# Side-chain replacements in a nanobody against a Streptomyces immunity protein

The target was a contact-dependent growth inhibition system immunity protein from an unclassified Streptomyces.

Target sequence: MNDLELSLEQIEGAPWPAPSDDDTRLVRTAHALRREPIGALDAEGLRLLISQDIGLDMLVPRAVTLLREDPLAEGDHYPGDLLGAVLEVPVDFWTRHRDLAAEVEQIAASVPPEDLFTPLPERIALFRTAVNR

Starting nanobody, numbered sequentially rather than by an antibody scheme: QVQLQESGGGLVQAGGSLRLSCAASGTDISDYYSGWYRQAPGKEREFVAAIDLLGSTSYADSVKGRFTISRDNAKNTVYLQMNSLKPEDTAVYYCAVALYDDDTNRFVLYWGQGTQVTVSS

Structure prediction before any mutation:
Amino acid sequence: MNDLELSLEQIEGAPWPAPSDDDTRLVRTAHALRREPIGALDAEGLRLLISQDIGLDMLVPRAVTLLREDPLAEGDHYPGDLLGAVLEVPVDFWTRHRDLAAEVEQIAASVPPEDLFTPLPERIALFRTAVNR
Amino acid sequence: QVQLQESGGGLVQAGGSLRLSCAASGTDISDYYSGWYRQAPGKEREFVAAIDLLGSTSYADSVKGRFTISRDNAKNTVYLQMNSLKPEDTAVYYCAVALYDDDTNRFVLYWGQGTQVTVSS
């Protein structure tokens, strides 16, 4: 079984406790998405999990695959919100994955400036600061 | 504590020039992204110009060829030279600097209080 047919829950081998009545819709959605096959996650599923720092080692490469086809791939929020989430992953992730950082830089550089709206220009600048230290 | 102090704004005739300054204290800006943004009444804040840690500059299309960003590391100051000013350039101009946040392992933007630029026709 290849990794795209497995969920994050299966790969990590650590089921999360069932959500409680006090959990937000965001938390409940993250629990549900962790049980979906990684290959079935769309732009919004990837955006949500990546923005919460969940499964970055498995999900960022998936997001980059989508972003190579469409740098402005959109989840539920705005054009390019998937790229926006990827640009905001912790600095230490990029230190461990310099090949992915180079791909993300090429993707960001490929977008014409007139197609970049807030918050993307700021996030690209912050990403470049992180990867060029 | 990091502080950003903008200066150099004011009232100027169309076609004129102004030089904005952003002096930083509590951090060394030579290692980080610095930028200028502006906000006109009733509009969202928009990007104007930036200079990154490597000295590479970028500009919004609306200001290319008229505005120049620069940095003086010895004075810990970033500048925006604004030439050929138009009434459309009227806005509050904000300095922004990227600083590392240990708690989140991320860079975040810190903002100045802004300086008003008014271009009359």

Every structure and outcome here was predicted by computer, with nothing measured in the lab.

## CDR2, CDR1 and the base of CDR3

The first candidate carried L53→P in CDR2, where the leucine rested against target N132 and R133. Predicted binding deteriorated sharply. No reliable complex emerged, perhaps because proline restricted the loop's backbone and lacked leucine's reach. The starting nanobody remained the working design, the best so far.

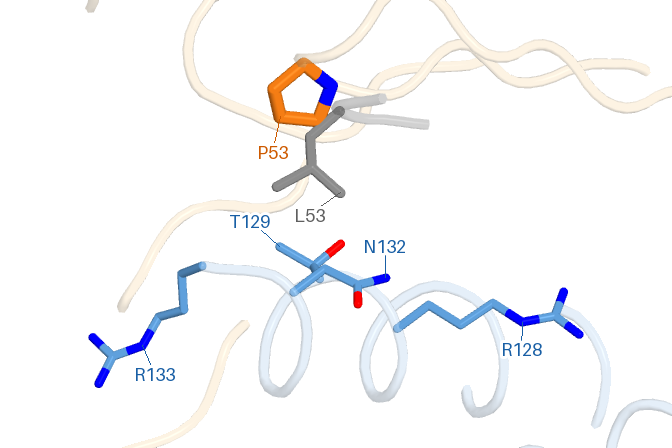
L53→P near target R128, T129, N132 and R133, with the old side chain in gray, the new one in orange and target residues in blue. In every panel, a dashed line is a polar contact in that particular model; the description keeps to bonds found in a majority of the models.

Next, Y32→H in CDR1 was paired with A98→D in CDR3. The tyrosine had grazed target T129 and R133, and the alanine target L126 and T129. In short, the prediction was much worse binding. The binder could not be placed with confidence. Burying a charge near target L126 may have been costly, but neither replacement was tested alone.

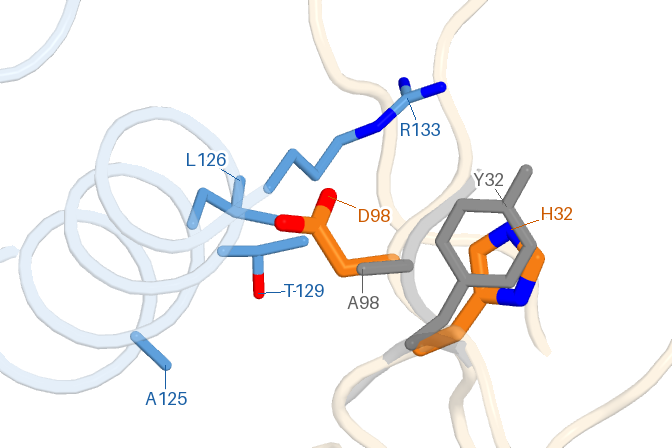
Y32→H and A98→D, overlaid on the earlier pose, with target A125, L126, T129 and R133.

## Along the CDR3 loop

Y100→L exchanged a ring that lay against target V91 for a smaller hydrophobic group. Computed against the working design, binding came out flat, and the tyrosine stayed. Leucine only brushed V91. Binder N105 lost its packing on V91 and its side-chain hydrogen bonds to the target backbone at V91 and D92, but gained a different hydrogen bond to D92, which may have partly compensated.

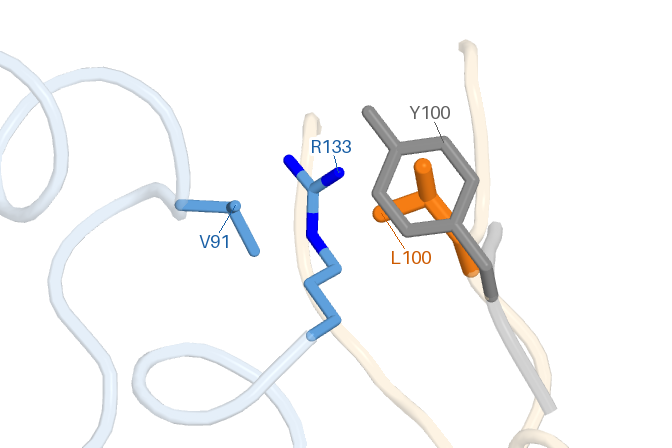
Y100→L beside target V91 and R133.

T104→W put the largest side chain where threonine had only skimmed target P90. This candidate fell far short of the working design in predicted binding. It gave no trustworthy pose, and so slight an original contact did not explain the loss. The loop's shape may have depended on a small residue here.

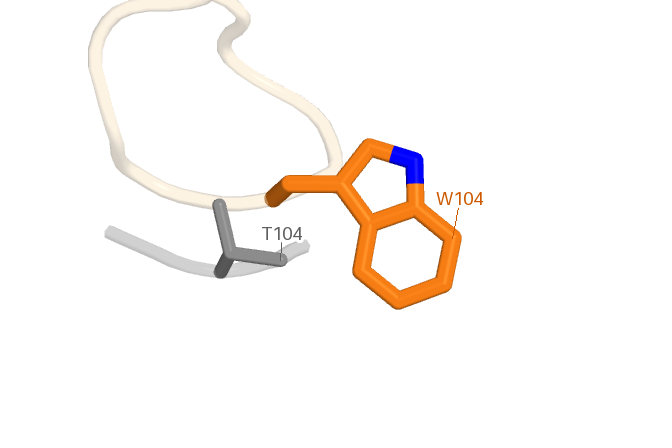
T104→W, overlaid on the earlier pose, with no target residue near enough to draw.

L109→Q replaced a leucine that sat against target E122 and L126. Modelled binding weakened greatly, leaving no dependable arrangement of the two proteins. A polar amide was probably a poor partner for L126 and the hydrocarbon portion of E122.

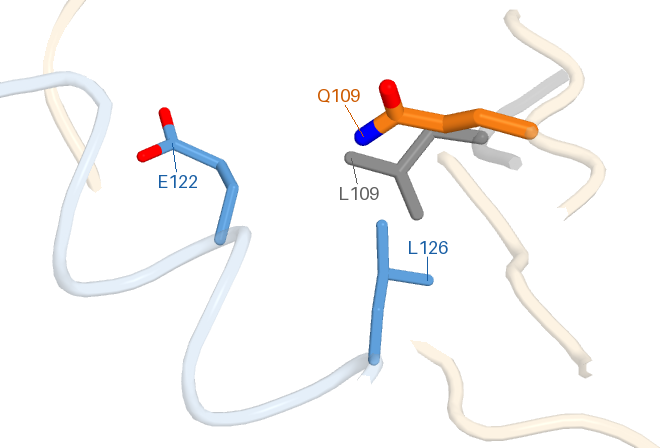
L109→Q, overlaid on the earlier pose, with target E122 and L126.

R106→S shortened an arginine that formed a salt bridge with target D53, hydrogen-bonded to the backbone of target E88 and leaned on target P90. The computed verdict was much poorer binding. No convincing complex formed, plausibly because serine had neither the charge nor the length to take over those roles.

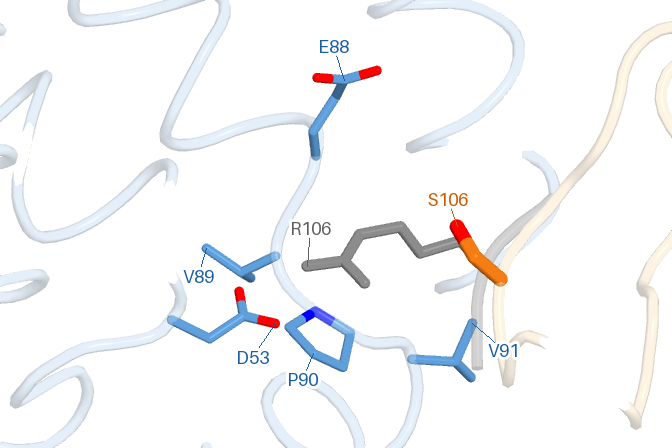
R106→S, overlaid on the earlier pose, with target D53 and E88 through V91.

T104→F returned to the threonine at the edge of target P90. Relative to the working design, still the starting sequence, the computed effect on binding was negative. Phenylalanine also made only glancing contact with P90, while binder R106 lost its packing there. Binder N105 traded its side-chain hydrogen bonds to the backbone of target V91 and D92 for another bond to D92. The ring seemed to disturb its neighbours while adding little.

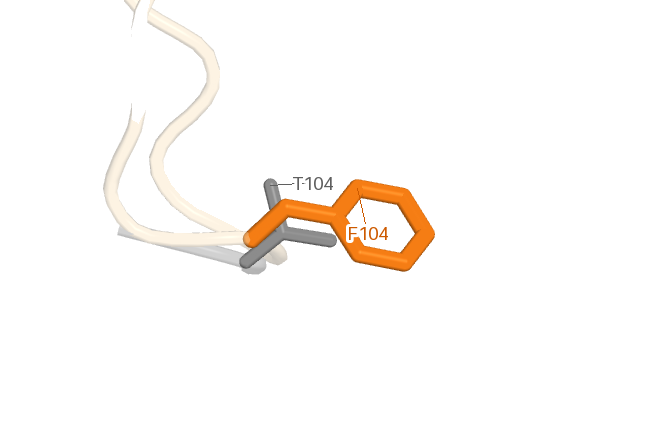
T104→F, with no target residue within drawing distance.

## Facing the target from E122 to R133

L53→I swapped the CDR2 leucine touching target N132 and R133 for its isomer. The candidate outperformed the working design in predicted binding and took its place. Isoleucine lay against the same residues, so the contacts offered no clear explanation. Branching closer to the backbone may have fitted the end of the target helix more snugly, without proline's restrictions.

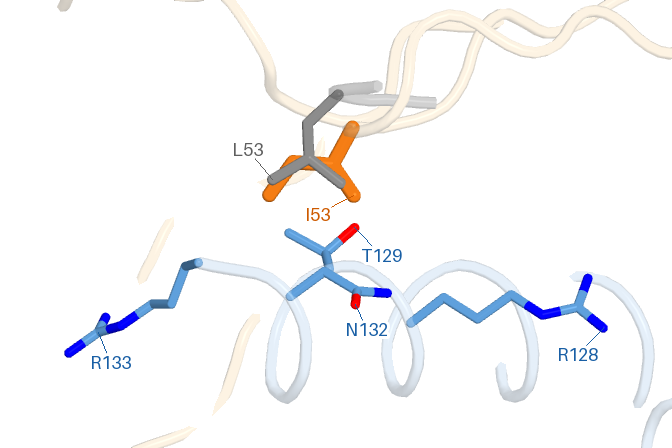
L53→I beside target R128, T129, N132 and R133.

With I53 in place, L109→F changed the leucine lying on target E122 and L126. Predicted binding improved greatly, and F109 joined the working design. The ring kept both partners, although binder Y37 lost its packing on E122. Taken with the glutamine result, this suggested that the patch favored a nonpolar side chain and that a broad ring covered it better.

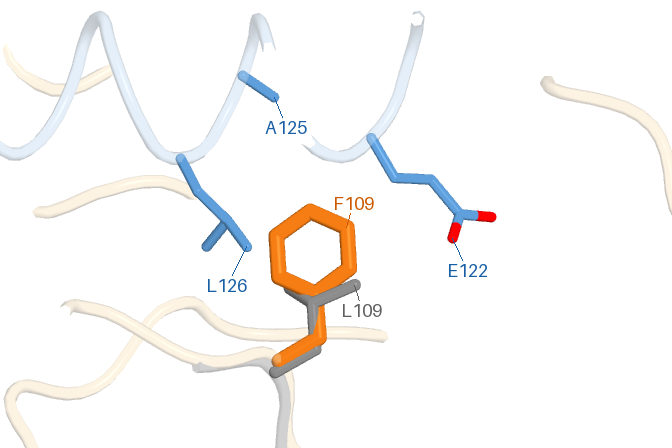
L109→F beside target E122, A125 and L126.

Y100→L was then tried in this new background, where the tyrosine contacted target R133 as well as V91. Put briefly, much worse binding was expected, and no reliable pose was found. Leucine may have been unable to span both residues as the ring did. A replacement that had been neutral earlier thus became costly once other positions had changed.

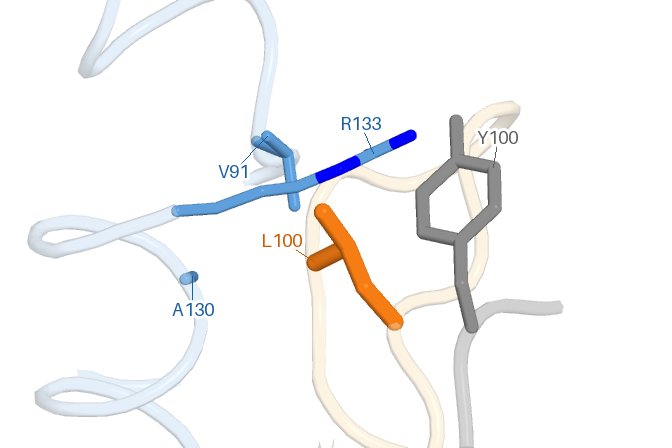
Y100→L, overlaid on the earlier pose, with target V91, A130 and R133.

L54→Y enlarged a CDR2 residue that rested on target N132. Against the working design, the computed effect on binding was strongly negative. Tyrosine hydrogen-bonded to the backbone of N132, and binder Y37 and W111 gained contact with target E122, but binder I53 came away from target T129. The larger residue may have tilted the nanobody, costing more in fit than the new contacts repaid.

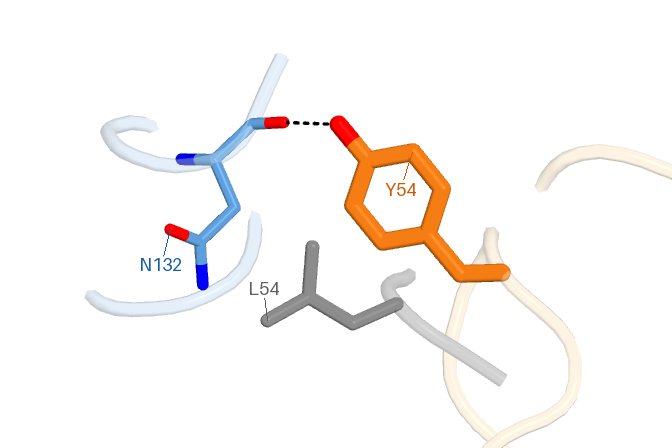
L54→Y beside target N132.

## CDR3 and the target around P90 and L126

N105→L and R106→V came together. The asparagine had nestled against target P90, V91 and D92, hydrogen-bonding to the backbone of the latter two, while the arginine engaged target D53, E88 and P90. The pair badly underperformed the working design in predicted binding and gave no credible complex. Losing side-chain hydrogen bonds and the salt bridge was a likely cause, though each replacement's share was unknown.

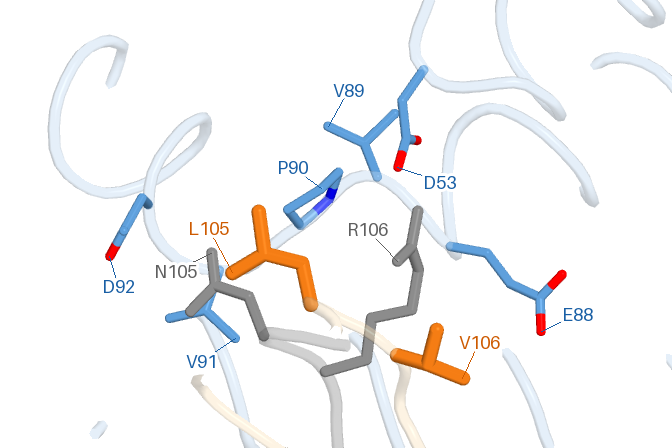
N105→L and R106→V, overlaid on the earlier pose, with target D53 and E88 through D92.

Another candidate combined R106→G, at that same arginine, with F109→L, at the ring covering target E122 and L126. Modelled binding deteriorated steeply, and the binder's position became uncertain. Both plausibly contributed: glycine removed the charge and probably loosened the loop, while leucine reversed an earlier gain.

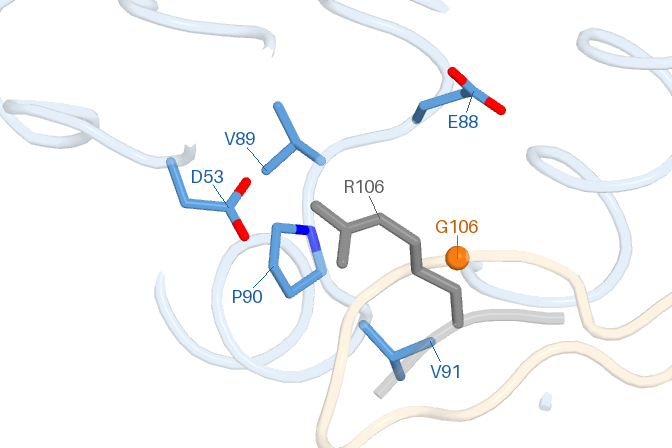
R106→G, overlaid on the earlier pose, with target D53 and E88 through V91.

T104→F was repeated with I53 and F109 present, the threonine still just reaching target P90. The prediction came down to far weaker binding, this time without a dependable pose. As with the earlier rings at this position, a disturbed loop shape seemed likelier than the loss of a direct contact.

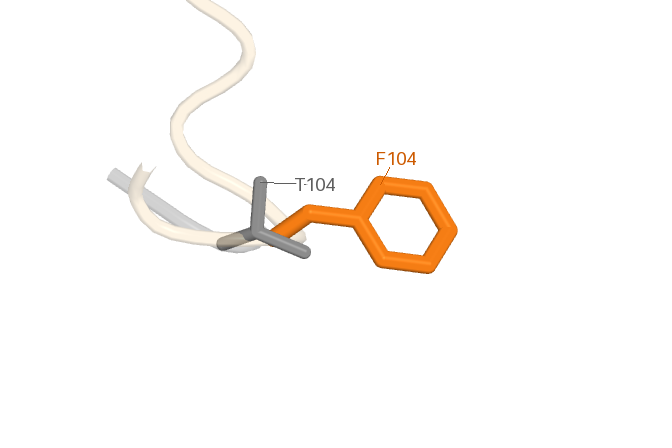
T104→F, overlaid on the earlier pose, with no target residue close enough to show.

V108→L added a carbon to a side chain in marginal contact with target L126. Computed against the working design, the outcome was heavily negative for binding, and valine stayed. No well-defined complex resulted, and the contacts did not say why. Valine's preference for an extended backbone may have helped position its binder neighbours F107 and F109.

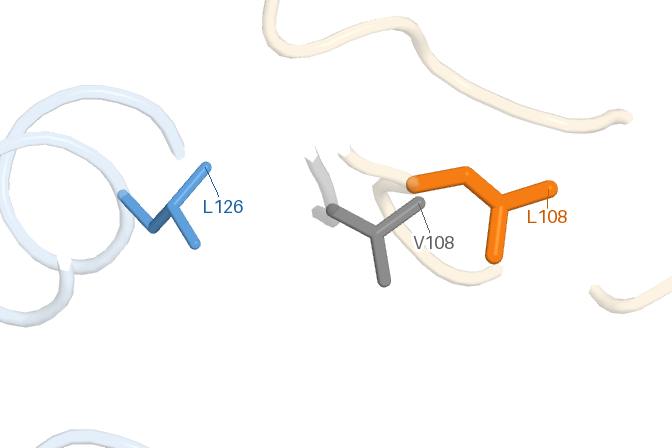
V108→L, overlaid on the earlier pose, with target L126.

## CDR1 beside target T129

Y32→T was combined with S34→V. The tyrosine by now lay against target T129, whereas the serine had no consistent contact with the target. The candidate surpassed the working design in predicted binding, and both replacements were kept. T32 only grazed T129 and V34 still had no regular partner, so direct contacts did not explain the gain. Either replacement, or both, may have helped settle CDR1 against the rest of the nanobody.

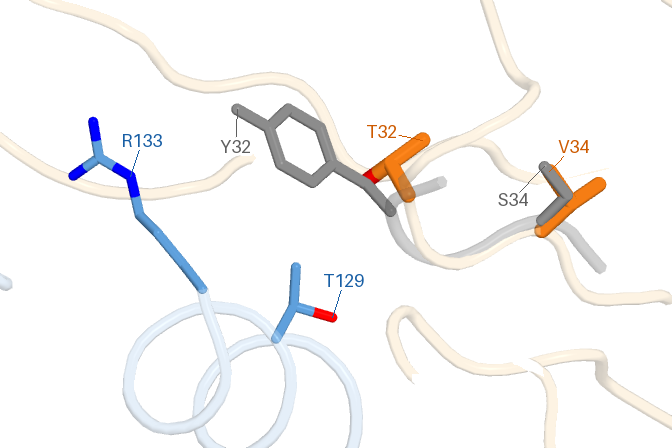
Y32→T and S34→V, with target T129 and R133.

## The interface as a whole

The best design carried Y32→T, S34→V, L53→I and L109→F. It was predicted to bind far better than the starting nanobody, and its interface was modelled with confidence.

Final sequence: QVQLQESGGGLVQAGGSLRLSCAASGTDISDTYVGWYRQAPGKEREFVAAIDILGSTSYADSVKGRFTISRDNAKNTVYLQMNSLKPEDTAVYYCAVALYDDDTNRFVFYWGQGTQVTVSS

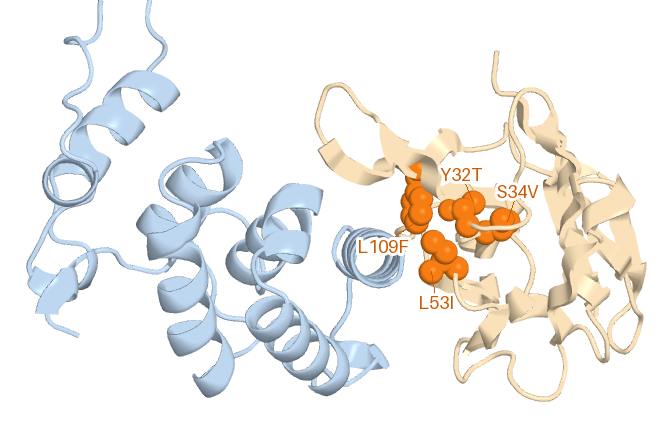
The final complex, with the target in pale blue, the binder in pale orange and side chains that differ from the start as orange spheres.

The predictions favored nonpolar and aromatic cover along the target from E122 to R133. Phenylalanine was the best residue tried at binder position 109, against target E122 and L126, and isoleucine the best at 53, against target T129, N132 and R133. Binder Y33, L54 and A98 lined the same stretch, while the rings of Y100 and F107 bridged it to target V91. In the framework, Y37 and W111 rested on target E122 and R45 formed a salt bridge with it, though these were never varied.

Around target P90, the predictions favored polar partners: binder N105 hydrogen-bonding to the backbone of target V91 and D92, and the long, positive R106 reaching target D53 and the E88 backbone. In CDR1, they preferred T32 and V34 as a pair.

They disfavored losing binder R106, or placing proline at 53, glutamine at 109, aromatic rings at 54 or 104, leucine at 108, or H32 together with D98. Leucine at 100 was tolerated only in the starting background. Even positions with little target contact could be sensitive, and the predicted gains came from replacements that left the polar anchors in place.